Biochemist: What is the target, and where does the binder sit?

Structural biologist: It is an anti-anti-sigma factor from Ilumatobacter, possibly just one domain of it. The site is mostly helical and largely nonpolar, with some charged residues among the greasy ones. Every structure and outcome here is a computed prediction, not an assay measurement.

Biochemist: The target sequence is: MSPLGRIRERGDGTTVVDLDGDADLGALPTLHQLLTRAVDRATNVVLVDLDGLTVLDDAALGLVIGAAAAARRRGVELRLVCTEPRRRERLADTRLDQIVPVDDRTTH

The starting nanobody is: QVQLVESGGGLVQPGGRLRLSCAASGFTSSTLVYQWYRQSPGTERELVAAIIPFLDKTDYGDSVKGRFTISRDNAKTTVYLEMNSLKPEDTATYYCSAFVDYGQYWGRGTQVTVSS

Backbone model:
């Protein structure tokens, strides 16, 4: 069974969550735990990279947005990385990109 | 303290309908996802439906699409599962679950039996 993703640290103090595969209803407990660990470890910024995902269900997106709110309460900024145009349009249509900053590349 | 209490289960004939309720306390606008699961003896627990309050979105397991509807009453912090066109295969214990900032919580379940 493939893990849903990995947490890594960049040299600049950024915590990066590289998601991979299907973030669907079956993956919610794993996704929640991964995001919680990343927010807990972060000192300044968490980048959640969506580009490795094949599937991102609305429930999974809800957990990601909730993690951003939890991070903010702890003085940590959570940002999304999303370069796929249709997924970026989905984030814009729901106005989620006005709530959680969305970067268009993963220069990390 | 987060608490989930299910109600509304019972015995119903095939083709009938039921409405399950999940009363949630100890959390409100910070709930990320509410879910309904079900489990029959000798089977794996099955995800039935989910509602994502922040997005006003719902999702359903393939076996119940078109027959079940999940909904929420914001004022009372209650989650519902409307079950229509019930089949014997829907017989199970139904559990309410919620993801909040700090964990996943479960109710104790309510029994639904679909039989002639």
């Amino acid at each position: 069974m493939s893990p849903l993703g990995r947490i890594r640290e960049r040299g600049d103090g950024t915590t990066v969550v590289d998601l991979d595969g299907d973030a669907d209803l079956g993956a919610l407990p794993t996704l929640h735990q991964l995001l919680t660990r990343a927010v807990d470890r972060a000192t300044n910024v968490v980048l959640v990279d969506l580009d490795g995902l094949t599937v991102l269900d609305d429930a999974a997106l809800g957990l990601v947005i909730g993690a951003a709110a939890a991070a903010r309460r702890r003085g940590v900024e959570l940002r999304l990385v999303c370069t796929e145009p249709r997924r970026r349009e989905r984030l814009a249509d729901t106005r989620l990109d006005q709530i959680v900053p969305v970067d268009d590349r993963t220069t990390h | 303290q987060v608490q989930l209490v299910e109600s509304g289960g019972g015995l119903v004939q095939p083709g009938g309908r039921l409405r399950l309720s999940c009363a949630a306390s100890g959390f409100t606008s910070s709930t990320l996802v509410y879910q309904w699961y079900r489990q029959s003896p000798g089977t794996e627990r099955e995800l039935v439906a989910a509602i994502i309050p922040f997005l006003d979105k719902t999702d359903y397991g393939d076996s119940v699409k078109g027959r079940f509807t999940i909904s929420r009453d914001n004022a009372k912090t209650t989650v519902y599962l409307e079950m229509n066109s019930l089949k014997p295969e829907d017989t199970a214990t139904y559990y309410c679950s919620a993801f909040v900032d700090y964990g996943q919580y479960w109710g104790r379940g309510t029994q639904v039996t679909v039989s002639s």

How are they numbered, and how does the start dock?

Structural biologist: Numbering runs sequentially along each chain, with no antibody scheme. The start has no reliable pose, so its contacts are unknown.

Biochemist: What does L32I do, in the binder's CDR1?

Structural biologist: Predicted binding is about the same, and the start remains the running best. Ile32 lies against the target's Gly62, Leu63 and Gly66, to no evident benefit.

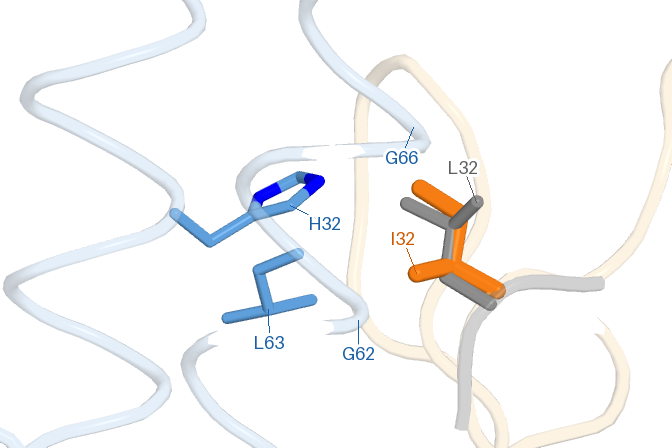
L32I near target His32, Gly62, Leu63 and Gly66, with the old side chain gray, the new one orange and target residues blue. Throughout, dashed lines are the polar contacts of just the one model drawn; the text counts only contacts that most of the models share.

Biochemist: And K57N, in CDR2?

Structural biologist: Lys57 has no known partner, and the swap is computed to be neutral. The mutant has no settled pose either, so it is set aside.

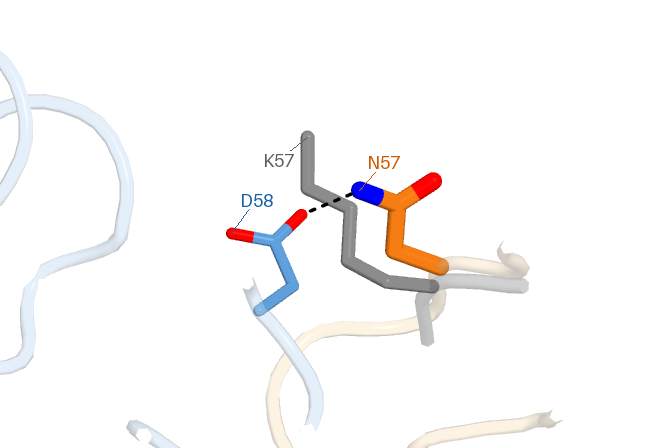
K57N beside target Asp58.

Biochemist: What about F99V, in CDR3?

Structural biologist: Phe99's contacts are likewise unknown. Trading its ring for valine is predicted to weaken binding, though without a dependable pose the cause is unclear.

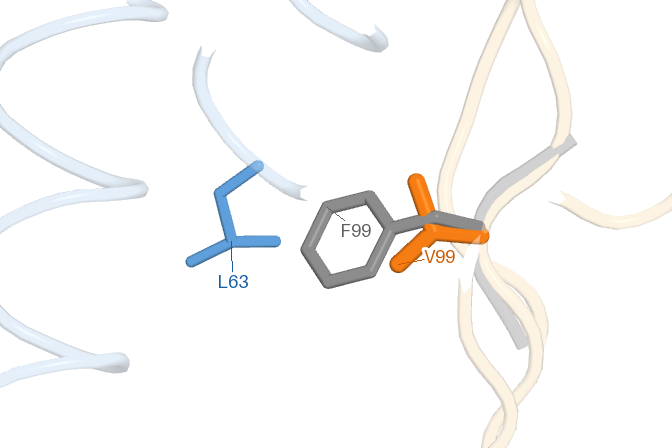
F99V near target Leu63, with the old binder overlaid on the new pose.

Biochemist: L55G removes a CDR2 side chain. How does that fare?

Structural biologist: Leu55 has no established contacts, and the mutant is predicted to bind worse. It remains unplaced; glycine may cost nonpolar surface or loosen the loop.

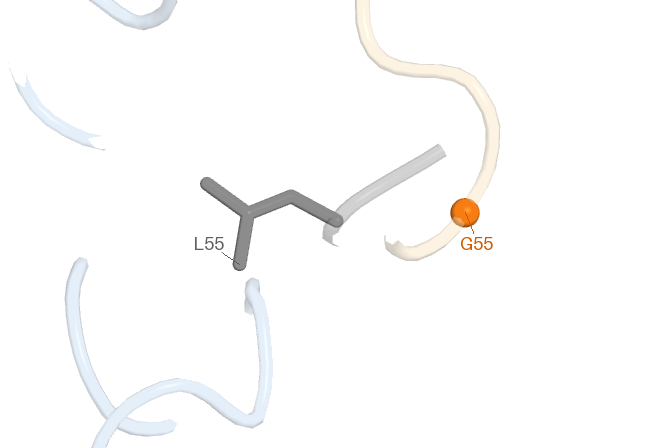
L55G, with the old binder overlaid on the new pose and no target residue near enough to draw.

Biochemist: What if Lys57 becomes histidine, K57H?

Structural biologist: That is computed to be unfavorable. Neither version docks convincingly, so contacts cannot say why histidine differs from asparagine.

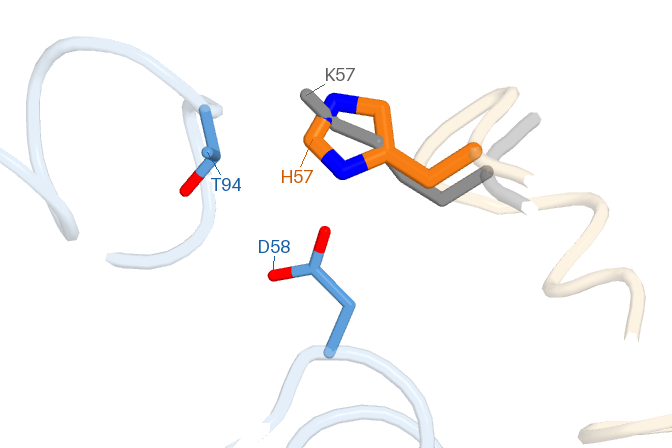
K57H near target Asp58 and Thr94.

Biochemist: And L55R, putting a charge in place of Leu55?

Structural biologist: The mutant is less likely to bind, by the model, and its pose is still uncertain. Taken with glycine, this suggests the position prefers a nonpolar side chain.

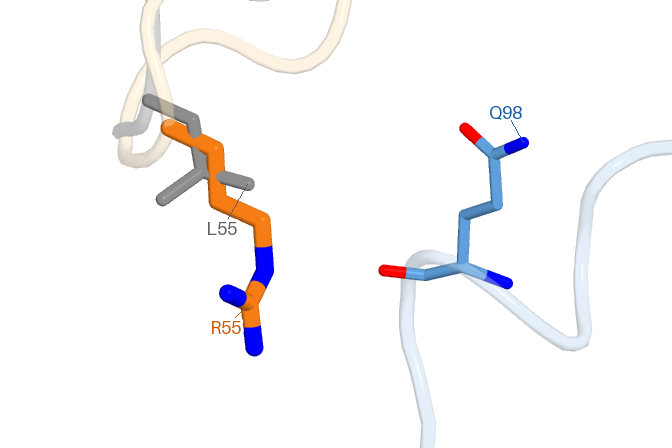
L55R near target Gln98, with the old binder overlaid on the new pose.

Biochemist: What does L32N do to the start?

Structural biologist: Replacing Leu32, whose partners are unknown, is predicted to strengthen binding, and this becomes the running best. Asn32 only grazes the target's Gly62 and Gly66, which hardly explains the gain. Perhaps a polar residue suits this spot better than leucine or isoleucine.

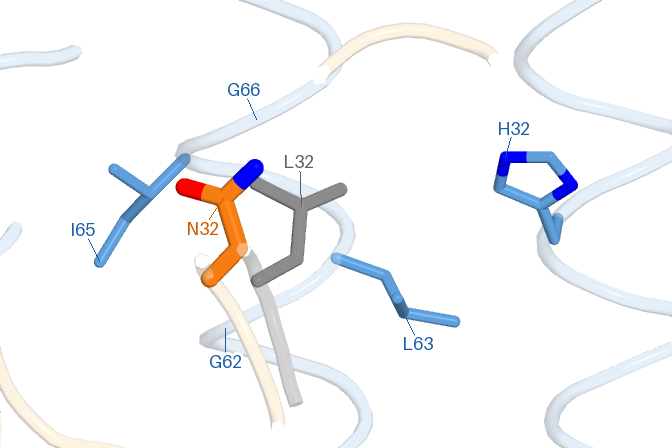
L32N near target His32, Gly62, Leu63, Ile65 and Gly66.

Biochemist: How about I52F, in CDR2?

Structural biologist: Ile52 rests on the target's Asp58 and Ala59. With phenylalanine the nanobody is predicted to bind far worse and loses its defined pose. The ring is probably too bulky to sit against that helix.

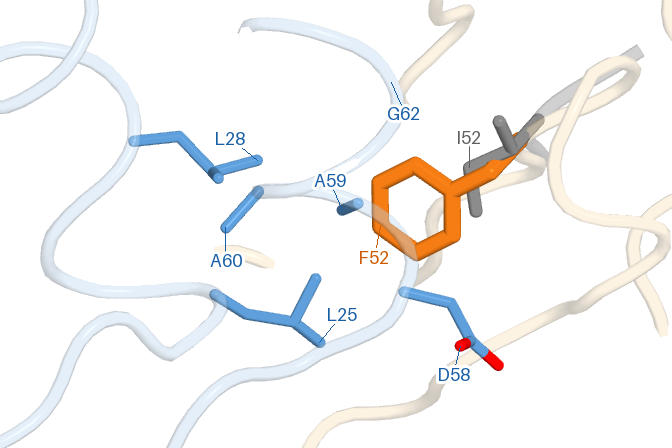
I52F overlaid on the earlier pose, near target Leu25, Leu28, Asp58, Ala59 and Gly62.

Biochemist: And Y102M, in CDR3?

Structural biologist: Tyr102 makes a backbone hydrogen bond to the target's His32 and touches Thr36, Val39 and Ala70. The swap is computed to be highly favorable and is carried forward. Met102 keeps that bond and meets Leu35, Thr36, Ala67, Ala70 and Arg74; a flexible chain may fit between the helices better than a rigid ring. The binder's Leu55 also gains target Leu96, while a few other contacts shift or lapse.

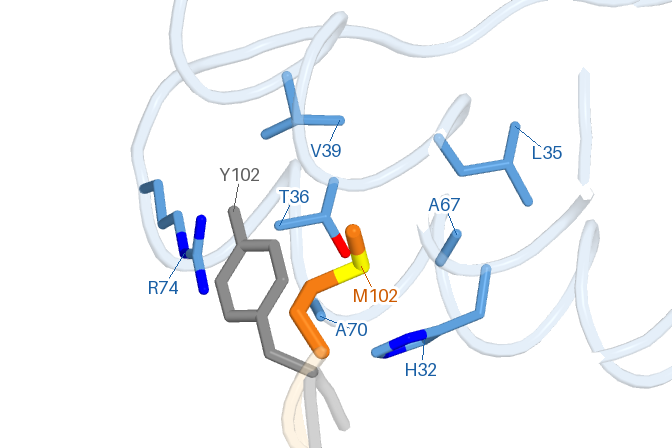
Y102M among target His32, Leu35, Thr36, Val39, Ala67, Ala70 and Arg74.

Biochemist: What happens with I52P?

Structural biologist: Giving up Ile52, which contacts target Asp58 and Ala59, is predicted to weaken binding greatly. No reliable pose survives. Proline probably fills the space poorly and may distort the backbone.

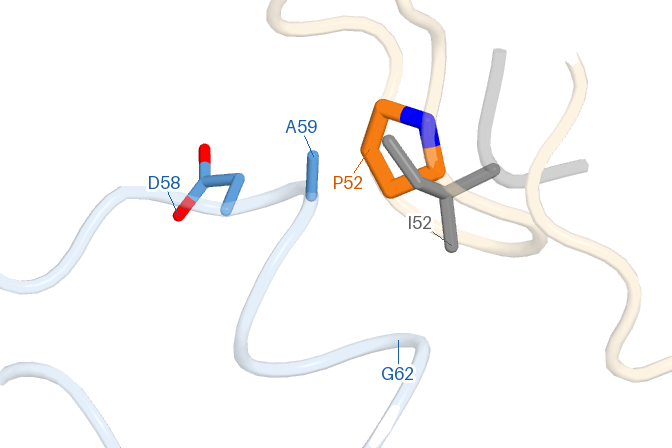
I52P near target Asp58, Ala59 and Gly62.

Biochemist: What about D101V, in CDR3?

Structural biologist: Asp101 forms a salt bridge with the target's Arg73. The mutant is much less likely to bind, by the model. Val101 touches Ala70 and Arg73 but cannot pair with the charge, and the binder's Leu55 loses Leu96. New nonpolar contacts elsewhere apparently fail to compensate.

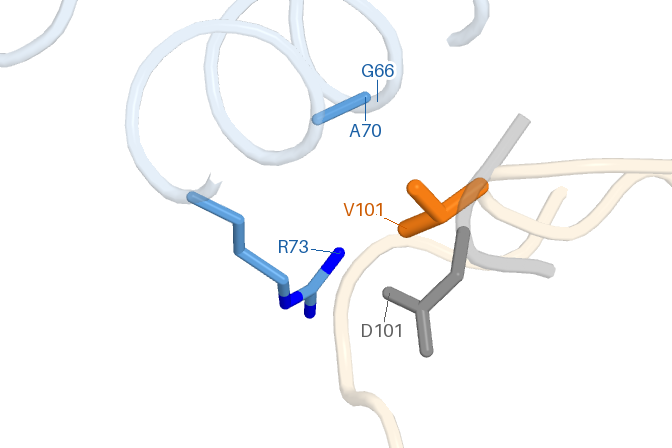
D101V near target Gly66, Ala70 and Arg73.

Biochemist: What does L55G do in the current running best?

Structural biologist: Here Leu55 leans on the target's Leu96, and removing it is computed to be strongly unfavorable. The pose becomes uncertain, suggesting that this leucine pairing helps anchor CDR2.

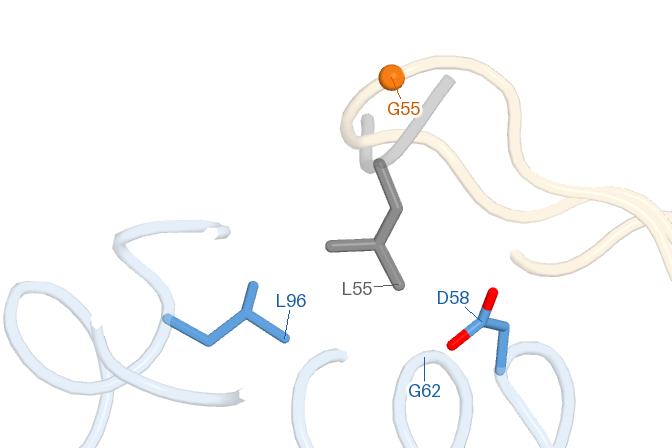
L55G near target Asp58, Gly62 and Leu96.

Biochemist: And V33M, in CDR1?

Structural biologist: Val33 touches the target's Gly62. This mutant is predicted to bind far better and takes over as the running best. Met33 spans Ala59, Gly62 and Leu63, plausibly filling room that the small alanine and glycine leave on the helix. The binder's Asn32 also gains Ile65 and Gly66, and Ile52 gains Gly62, although Phe54 loses Gly62 and Phe99 loses Leu28.

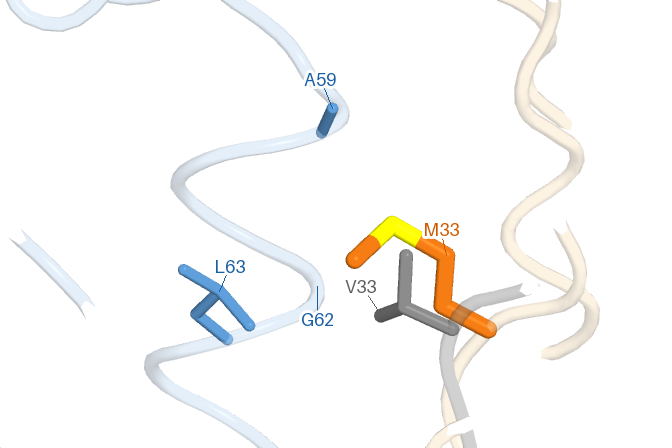
V33M near target Ala59, Gly62 and Leu63.

Biochemist: How does I52T fare?

Structural biologist: Ile52 now covers the target's Asp58, Ala59 and Gly62. Threonine is predicted to weaken binding sharply. The pose shifts, Thr52 meets Ala59 and Leu63, and the binder's Asn32 comes away from Ile65 and Gly66. With phenylalanine and proline, this implies that isoleucine's shape and nonpolar character both matter.

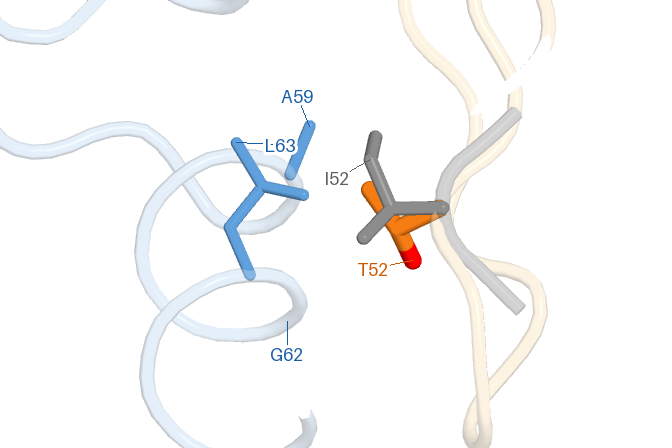
I52T near target Ala59, Gly62 and Leu63, with the old binder overlaid on the new pose.

Biochemist: What about T58H, in CDR2?

Structural biologist: The binder's Thr58 just brushes the target's Asp58. Predicted binding hardly moves, so the running best stands. His58 finds no lasting partner, suggesting a peripheral position, though the binder's Phe54 gains a backbone hydrogen bond to Arg95.

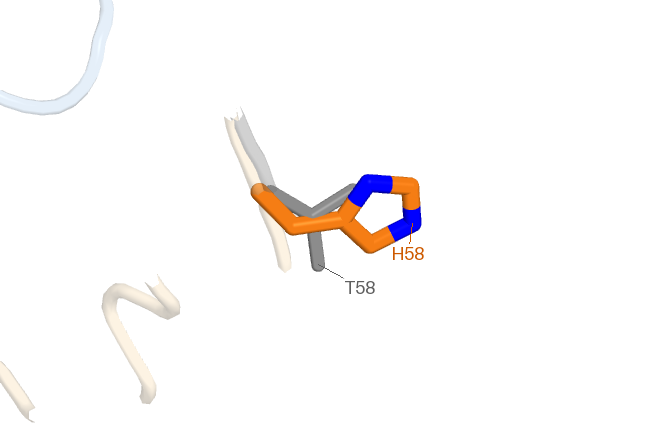
T58H, with no target residue near enough to draw.

Biochemist: And N32S?

Structural biologist: Asn32 sits against the target's Ile65 and Gly66. The mutant is about as likely to bind, by the model, and is not kept. Ser32 retains only Ile65, so either small polar residue seems to serve.

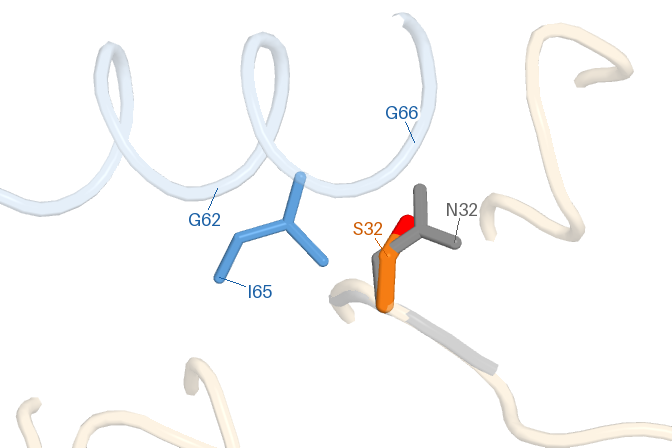
N32S near target Gly62, Ile65 and Gly66.

Biochemist: What does F99V do in this background?

Structural biologist: Phe99 contacts the target's His32 and Leu63. The swap is computed to be neutral here, unlike in the start, and Phe99 stays. Val99 scarcely reaches Leu63, but the binder's Gln104 now hydrogen-bonds to His32 and Met33 reaches Leu28, which may offset the missing ring.

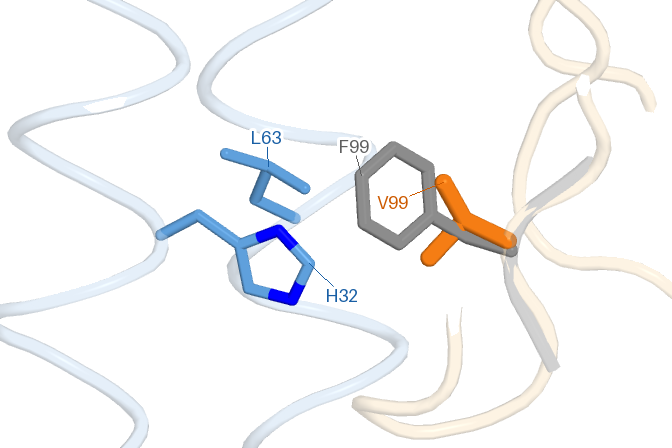
F99V near target His32 and Leu63.

Biochemist: How about D101P?

Structural biologist: Asp101 touches the target's Ala69 and pairs with Arg73. The proline mutant is predicted to bind much worse. Pro101 meets only Ala70, and the binder's Asn32 and Ile52 lose contacts too. Valine and proline both forfeit the salt bridge, making that the likely common cause.

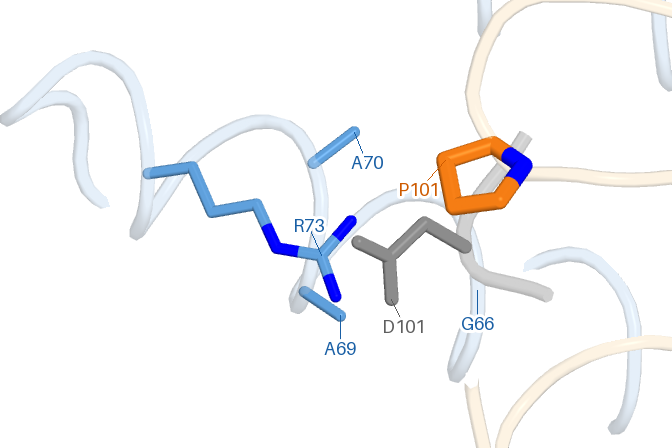
D101P near target Gly66, Ala69, Ala70 and Arg73.

Biochemist: And D59N, in CDR2?

Structural biologist: The binder's Asp59 touches target Leu25 and Asp58 and hydrogen-bonds to the backbone of Asp58 and Ala59, close to the like charges of Asp57 and Asp58. Predicted binding is essentially unchanged, so the swap is dropped. Asn59 keeps those bonds and touches Leu25, Asp57 and Ala59. The charge repulsion apparently costs little.

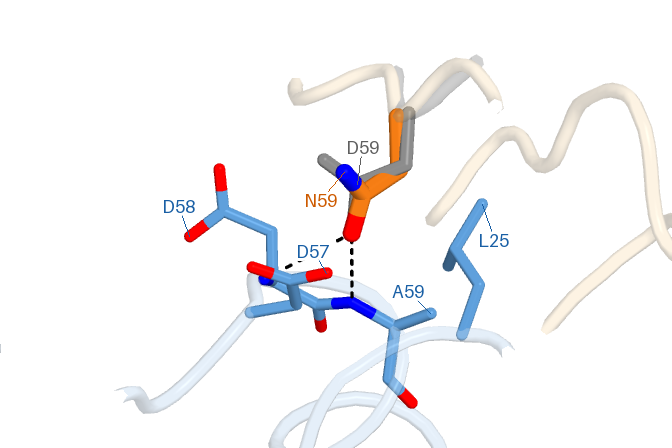
D59N near target Leu25, Asp57, Asp58 and Ala59.

Biochemist: Which design comes out best overall?

Structural biologist: L32N+V33M+Y102M, which is predicted to bind far better than the start and has a confidently modelled interface. Its sequence is: QVQLVESGGGLVQPGGRLRLSCAASGFTSSTNMYQWYRQSPGTERELVAAIIPFLDKTDYGDSVKGRFTISRDNAKTTVYLEMNSLKPEDTATYYCSAFVDMGQYWGRGTQVTVSS

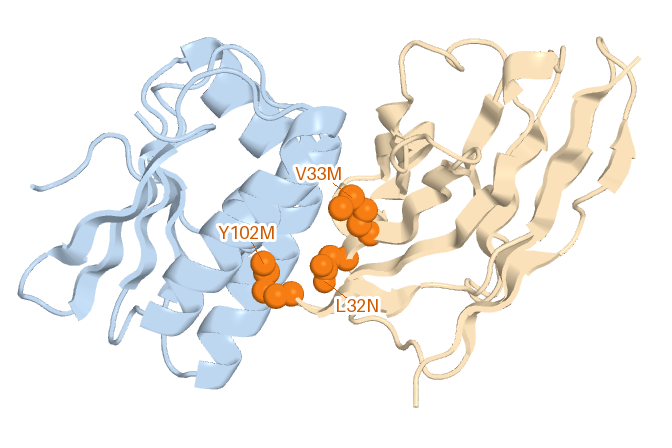
The final complex, with the target pale blue, the binder pale orange and the side chains that differ from the start as orange spheres.

Biochemist: So what does this target want from a binder?

Structural biologist: The predictions favor flexible nonpolar side chains fitted to its helices: Met33 over the target's Ala59, Gly62 and Leu63, and Met102 against His32, Leu35, Thr36, Gly66 and Ala67. They favor Ile52 against Asp58, Ala59 and Gly62, and Leu55 in the patch formed by Leu61, Ile65, Thr94 and Leu96. They also favor an acid at binder position 101, facing Arg73, and a small polar residue at 32. The binder's Phe54 and framework Leu47 add nonpolar contacts, but their importance is untested.

Binder positions 58 and 59 tolerate the swaps tried, while 99 depends on its background. The predictions argue against phenylalanine, proline or threonine at 52, glycine or arginine at 55, histidine at 57 in the starting background, and trading the salt bridge at 101 for a nonpolar contact.